Residue replacements in a nanobody against an unannotated Lentimonas protein

The target is an unannotated protein from unclassified Lentimonas, or possibly one domain of it: MCFSASADEHGHEHEDTPLAEEMSAMGKPFKMLSRTFKKTPDPAKNAEYVAWAETFLKHTKLSAQYTPALVEKLEPAEQKKMEAAYQVAIKESVKTAEQLVVALKAEDYATAKKLLADLNSQKKKGHGKFQEDED

The starting nanobody, numbered sequentially rather than by an antibody scheme, is: QVQLQESGGGLVQPGGSLRLSCAASGRTISNYDMSWFRQAPGKEREFVAVAFSIANGTFYADSVQGRFTVSRDDAKNTVYLQMNSLKPEDTAVYYCAIDLLYRGGKPDYYWGQGTQVTVSS

Predicted starting complex, target first:
């Protein structure tokens, strides 16, 4: 998930940036899927898994229209580079989330579990690169 | 402690090609953006290209877009710059750089020693 426009998202009021709101909306469905796929998923609940993945995909796509808040604080030459890096990262996550929806609709849980691990790795890399350091 | 060694520079005629290499040691490059910069005599060092650590992405300065290709081979700990359709204005010392920034903010570049590229008739 998490590119943040605010200094502290957890347990506090977040800033009202559109990107921060999209990142927040992605969090719950990703958490529910991750917890489910740490154990054996129940096929009888598959409609719920698909709904969570579609919600995650929706908000990941919406995030692509925004720029991380830290970009404004960079020198102009670095702004274009960071914007390009963000777009590459978010497009990768959109593609992975699309594949997850397809895998879940097919009840291909081995593939879904791998794709969730991929999304988690992408989230960690994005958090490290695009979230502003607190100084 | 990272070390960066550029190679592949030289003298080439306009329209020619060169391939630069930057071999890294002391640190695995896989988690870092790897960039090329250049500095012509009397000018400020300027950005040329970056190979992002994320998603095989790249980004280029407008002046080289379509002519230069940056790539990385993380297994060999090496980054490359393929330079085609070279022009006299590409004459510069070319530097490899690793951005050691782990979190968002201003880049923290470590620089190689540079390799001379001269494009002349």
């Amino acid at each position: 998930m998490c590119f943040s426009a605010s200094a502290d998202e957890h347990g506090h009021e977040h800033e009202d940036t559109p990107l921060a709101e999209e990142m927040s909306a992605m969090g719950k469905p990703f958490k529910m899927l991750s917890r489910t796929f740490k154990k054996t998923p129940d096929p009888a609940k598959n409609a719920e898994y698909v709904a969570w993945a579609e919600t995650f995909l929706k908000h990941t796509k919406l995030s692509a229209q925004y720029t991380p808040a830290l970009v404004e604080k960079l020198e102009p030459a670095e702004q274009k580079k960071m914007e390009a890096a963000y777009q590459v990262a978010i497009k990768e996550s959109v593609k992975t989330a699309e594949q997850l929806v397809v895998a879940l609709k097919a009840e291909d849980y081995a593939t879904a579990k791998k794709l969730l691990a991929d999304l988690n790795s992408q989230k960690k890399k994005g958090h490290g690169k695009f979230q502003e350091d607190e100084d | 402690q990272v070390q960066l060694q550029e190679s592949g520079g030289g003298l080439v005629q306009p329209g020619g090609s060169l391939r630069l290499s930057c071999a890294a040691s002391g640190r695995t490059i896989s988690n870092y953006d790897m960039s090329w910069f250049r500095q012509a005599p009397g000018k400020e060092r300027e950005f040329v290209a970056v190979a992002f650590s994320i998603a095989n992405g790249t980004f280029y300065a407008d002046s080289v877009q379509g002519r230069f290709t940056v790539s990385r081979d993380d297994a060999k700990n090496t980054v490359y710059l393929q330079m085609n359709s070279l022009k006299p204005e590409d004459t510069a010392v070319y530097y490899c750089a690793i951005d050691l920034l782990y979190r968002g903010g201003k880049p923290d570049y470590y620089w190689g020693q540079g390799t001379q590229v001269t494009v002349s008739s």

Every structure and every effect on binding described here comes from a prediction model, and none has been measured in a laboratory.

1. We begin with F to W at position 52, in the binder's CDR2, and G to S at position 105, in CDR3. Modelled in complex with the target, this variant seems no different as a binder. The larger W52 ring keeps target K81, A84 and A85 and reaches V88, while S105 settles against target L70. A new salt bridge joins binder D62 to target K80, but CDR3 loses hydrogen bonds to target Q131 and E78, so gains and losses may cancel. The starting design remains our baseline.

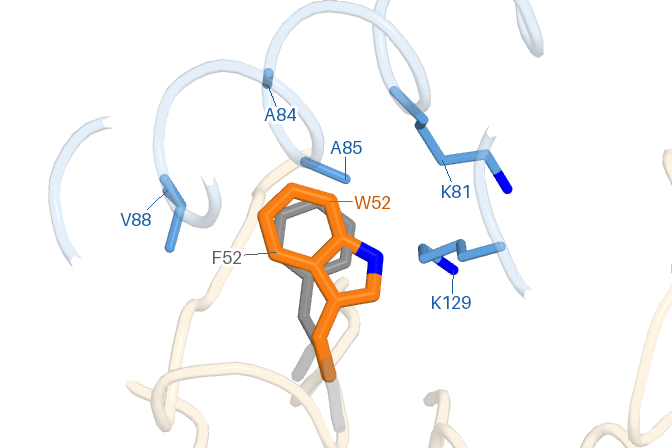
F to W at position 52, with the old side chain gray, the new one orange, and target residues including K81, A84, A85 and V88 blue. In every panel, a dashed line is a polar contact in that particular model; the text goes by what most predictions agree on, which may be fewer bonds.

2. With D to E at position 33, in CDR1, and I to V at position 54, in CDR2, the binder is predicted to fall far below the baseline. In the baseline, D33 forms a salt bridge with target K129, and I54 rests against target A89, K125 and K129. A longer acid and a smaller hydrophobe might both fit poorly around K129, but the variant cannot be placed reliably enough to tell.

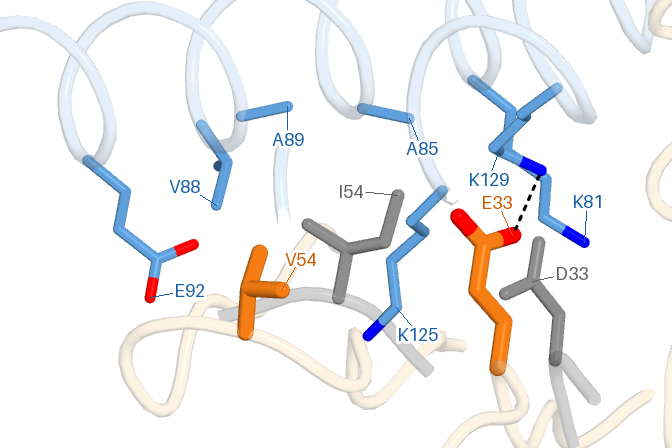
D to E at position 33 and I to V at position 54, near target A89, K125 and K129.

3. For D to E at position 33 with G to D at position 57, in CDR2, predicted affinity declines steeply. Yet salt bridges are gained: E33 reaches target K81 as well as K129, and D57 pairs with target K91. Meanwhile, binder I54 leaves target A89, K125 and K129 for V88 and E92. The added charge pairs may be poor compensation for that displaced packing.

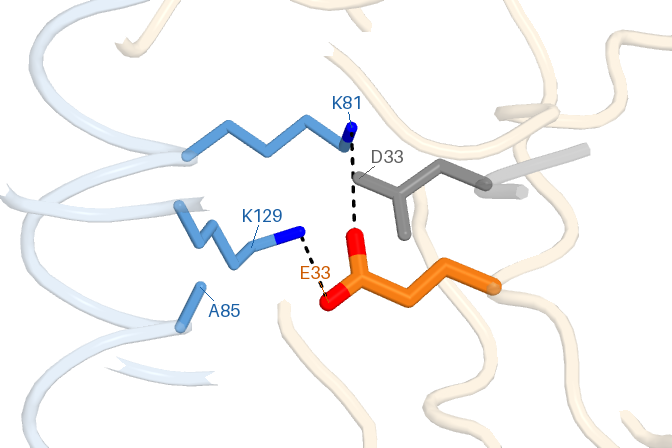
D to E at position 33, beside target K81, A85 and K129.

4. Predicted affinity for A to I at position 55, in CDR2, with P to V at position 107, in CDR3, is severely compromised. A55 touches target V88 and E92, whereas the bulkier isoleucine keeps only V88. Valine, like the proline, lies against target E78. The whole binder shifts, and its G104 loses a backbone hydrogen bond to target G128. Either added bulk or the loss of proline's rigidity could be responsible.

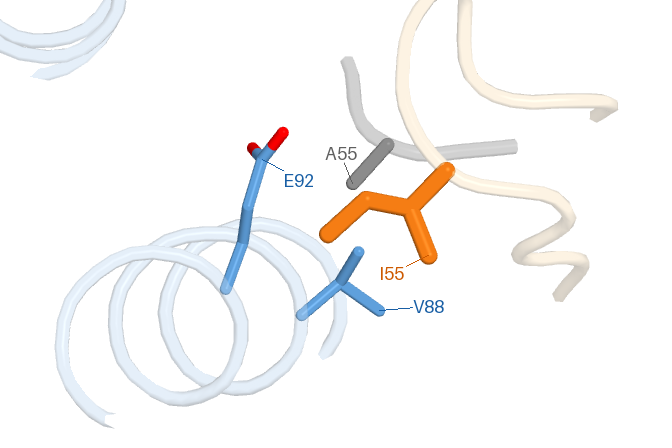
A to I at position 55, beside target V88 and E92.

5. The variant with F to M at position 52 and Y to D at position 102, in CDR3, appears to be a weaker binder when modelled. Methionine keeps target A84 and A85 but loses K81, suggesting that a flat ring covers this helix better. Position 102 only grazes target G128 and K129 before and after, so its part is unclear.

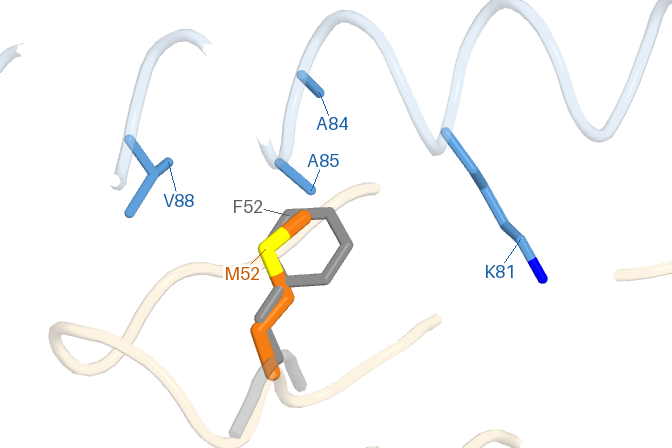
F to M at position 52, facing target K81, A84 and A85.

6. With I to F at position 54 and F to L at position 59, both in CDR2, the binder is expected to underperform the baseline. F54 keeps target A89 and K125 but gives up K129, and the smaller L59 keeps target K81 and A84 but gives up K80. Lysine's long carbon chain offers useful packing surface, and these losses may account for the decline.

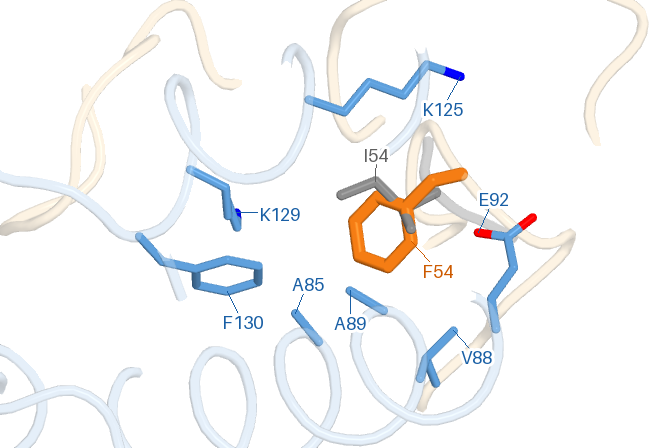
I to F at position 54, among target A89, K125, K129 and F130.

7. For I to V at position 54 with G to S at position 57, computed affinity drops sharply. Valine shortens the side chain that meets target A89, K125 and K129, while serine replaces a flexible glycine that just brushes target V88. No dependable binding arrangement emerges, so contacts cannot settle the cause. We still hold the starting design.

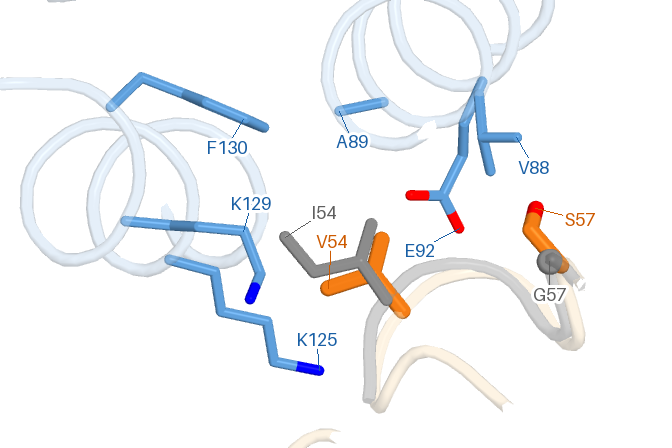
I to V at position 54 and G to S at position 57, laid onto the baseline pose near target V88, A89 and K129.

8. Predicted affinity for Y to V at position 102 with K to E at position 106, both in CDR3, is improved. Position 102 stays at the fringe, near target G128. Where K106 hardly reaches target L74, E106 lies against L74 and E75 and hydrogen bonds to the E75 backbone. That closer fit may outweigh repulsion from target E75 and E78 and some CDR3 contacts lost elsewhere, although neither replacement is tested alone. Both enter the baseline.

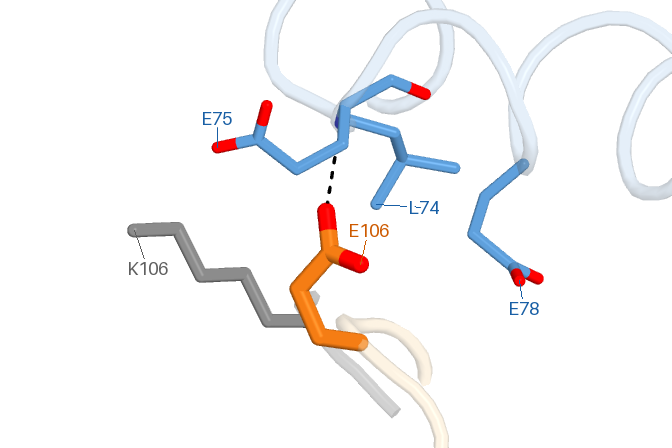
K to E at position 106, beside target L74, E75 and E78.

9. The variant with G to S at position 105 and E to Q at position 106 is, as modelled, a weaker binder. S105, like the glycine, only skims target L70 and L74. Glutamine removes the negative charge, but loses the close fit against target L74 and E75 and the hydrogen bond there. Binder G104 also loses its bond to target G128. Relieving repulsion apparently does not make up for these losses.

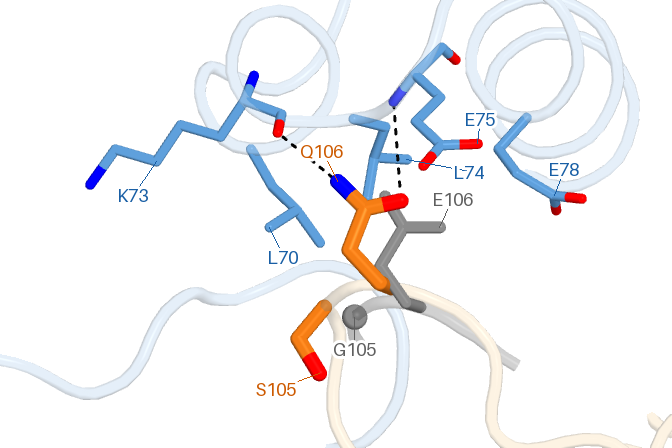
G to S at position 105 and E to Q at position 106, near target L70, L74 and E75.

10. With F to W at position 52 and E to N at position 106, the binder is predicted to outperform the baseline. Tryptophan adds target V88 and K129 to the phenylalanine's contacts. Asparagine retains the packing against target L74 and E75 and the bond to the E75 backbone, without placing an acid beside target E75 and E78. Either could help, and we carry both forward.

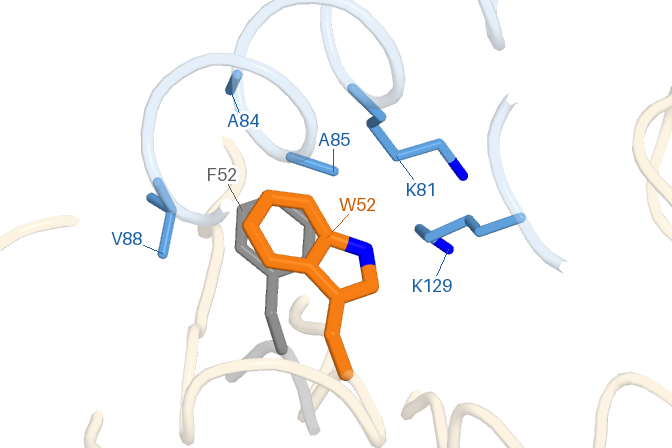
F to W at position 52, with target K81, A84, A85, V88 and K129.

11. For V to S at position 102 with G to L at position 104, in CDR3, predicted affinity declines greatly. S102 loses the valine's faint touch on target G128. G104 makes backbone-to-backbone hydrogen bonds with target G128 and Q131, whereas leucine makes neither and merely brushes target L70, L74 and D133. Glycine probably allows a close approach or backbone shape that leucine cannot.

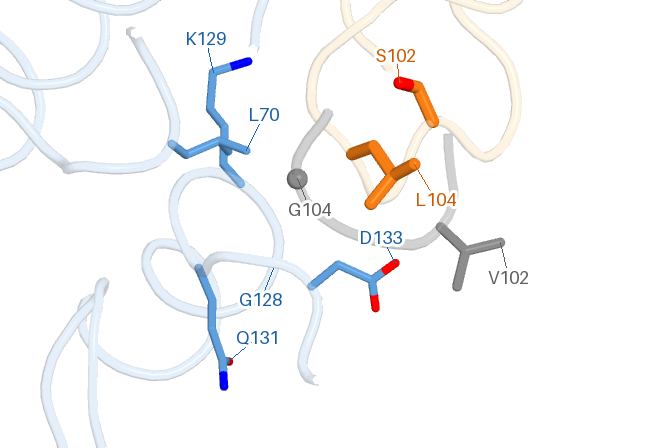
V to S at position 102 and G to L at position 104, near target G128, Q131 and D133.

12. Computed affinity for I to Y at position 54 with G to S at position 105 is badly compromised. Y54 keeps target A89, K125 and K129, loses F130 and gains a hydrogen bond to the A85 backbone. S105 loses the glycine's light contact with target L70 and M82, and binder W52 comes away from target K129. These modest changes do not readily explain so large a drop.

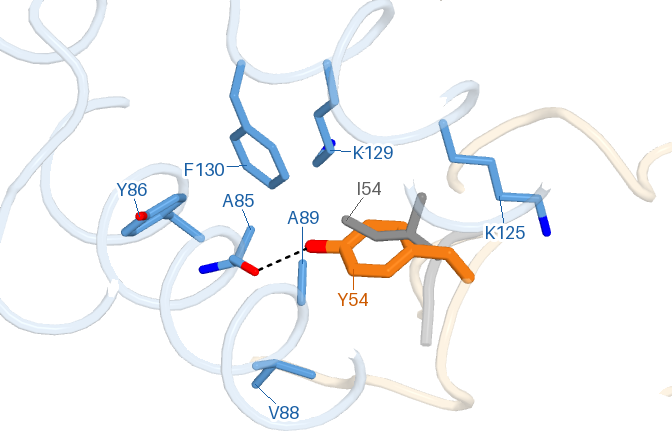
I to Y at position 54, among target A85, A89, K125 and K129.

13. The variant with F to Y at position 59 and R to K at position 103, in CDR3, is modelled as binding about as well as the baseline. Y59 keeps target K81 and A84 but loses K80, while K103 meets target D133 more closely than the arginine does. Preserving the ring and the positive charge may be why little changes. Neither replacement is kept.

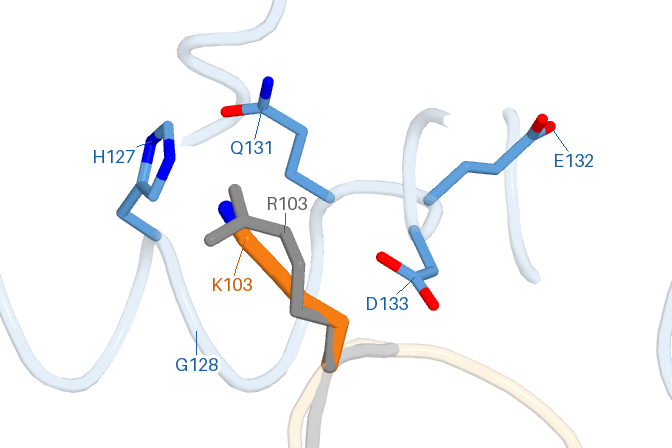
R to K at position 103, near target H127, E132 and D133.

14. With I to Y at position 54 and A to P at position 55, the binder is predicted to surpass the baseline. Y54 now lies against target A89, Q122, K125 and G126. Its side chain hydrogen bonds to the target Q122 backbone, and its own backbone bonds to target K129. P55 gives up target E92, keeps V88 and adds A85, A89 and K129. The same tyrosine sits differently in trial 12, so proline may shape the loop to suit it, though the serine in that trial clouds the comparison. Both replacements join the baseline.

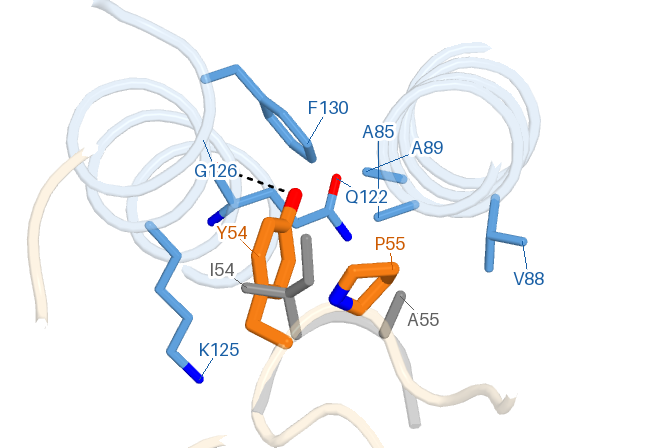
I to Y at position 54 and A to P at position 55, among target V88, A89, Q122, K125 and G126.

15. For D to L at position 33 with Y to W at position 54, expected affinity falls a long way. Leucine cannot form the salt bridge to target K129 and finds no stable partner. W54 still packs broadly, against target A89, K125, G126, K129 and F130, but both hydrogen bonds of Y54 disappear and the binder shifts. Hydrophobic contact seems a poor substitute for these polar links.

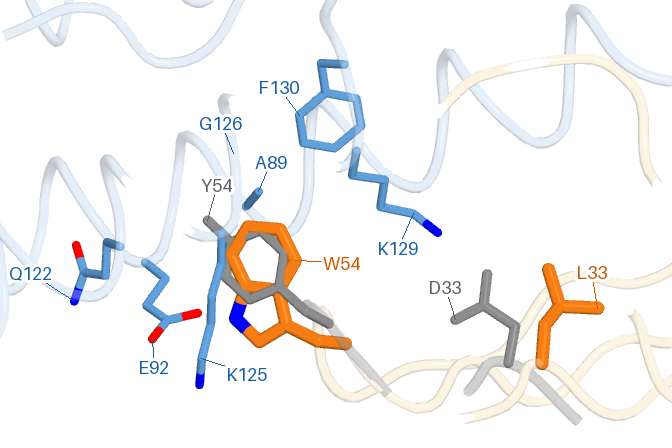
D to L at position 33 and Y to W at position 54, near target Q122, K125, K129 and F130.

16. Predicted affinity for F to E at position 59 with P to N at position 107 is heavily compromised. In the baseline, F59 covers target K80, K81 and A84, and P107 rests on target E78. An acid might seem suited to those lysines, but it sacrifices the ring's packing surface, and asparagine may loosen CDR3. The variant's placement is too uncertain to confirm either explanation.

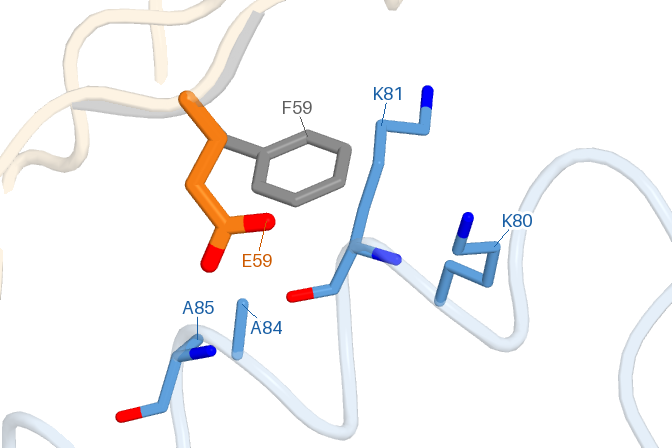
F to E at position 59, laid onto the baseline pose beside target K80, K81 and A84.

The best design is the one from trial 14, predicted to bind far better than the start. It carries W52, Y54, P55, V102 and N106, and its sequence is: QVQLQESGGGLVQPGGSLRLSCAASGRTISNYDMSWFRQAPGKEREFVAVAWSYPNGTFYADSVQGRFTVSRDDAKNTVYLQMNSLKPEDTAVYYCAIDLLVRGGNPDYYWGQGTQVTVSS

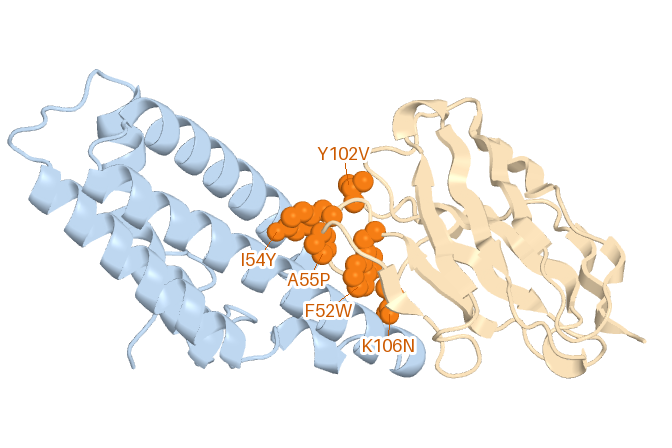
The final complex, with the target pale blue, the binder pale orange, and side chains that differ from the start as orange spheres.

So what does this target want? Along its helices, the predictions favor CDR2 rings that cover small hydrophobic residues and lysine side chains. F59 sits over target K80, K81 and A84, with framework F47 also against K81. W52 covers target A84, A85 and V88. Y54, paired with a compact, rigid P55, packs around target A89 and reaches the Q122 backbone.

The predictions also favor precisely placed polar links: binder D33 paired with target K129, a positive side chain at 103 near target D133, and binder Y109 bonded to target K81. CDR3 does best with glycine at 104 for backbone pairing with target G128, neutral asparagine at 106 against the loop holding target L74 and E75, and proline at 107 on target E78.

Because the replacements come in pairs, the warnings are tentative. The predictions disfavor variants that lengthen or remove the acid at binder position 33, shrink 54 to valine, lose the aromatic ring at 52 or 59, or replace G104 or P107, and no variant with serine at 105 comes out ahead. Although this surface is rich in lysine, they favor preserving close packing and backbone hydrogen bonds over simply adding salt bridges.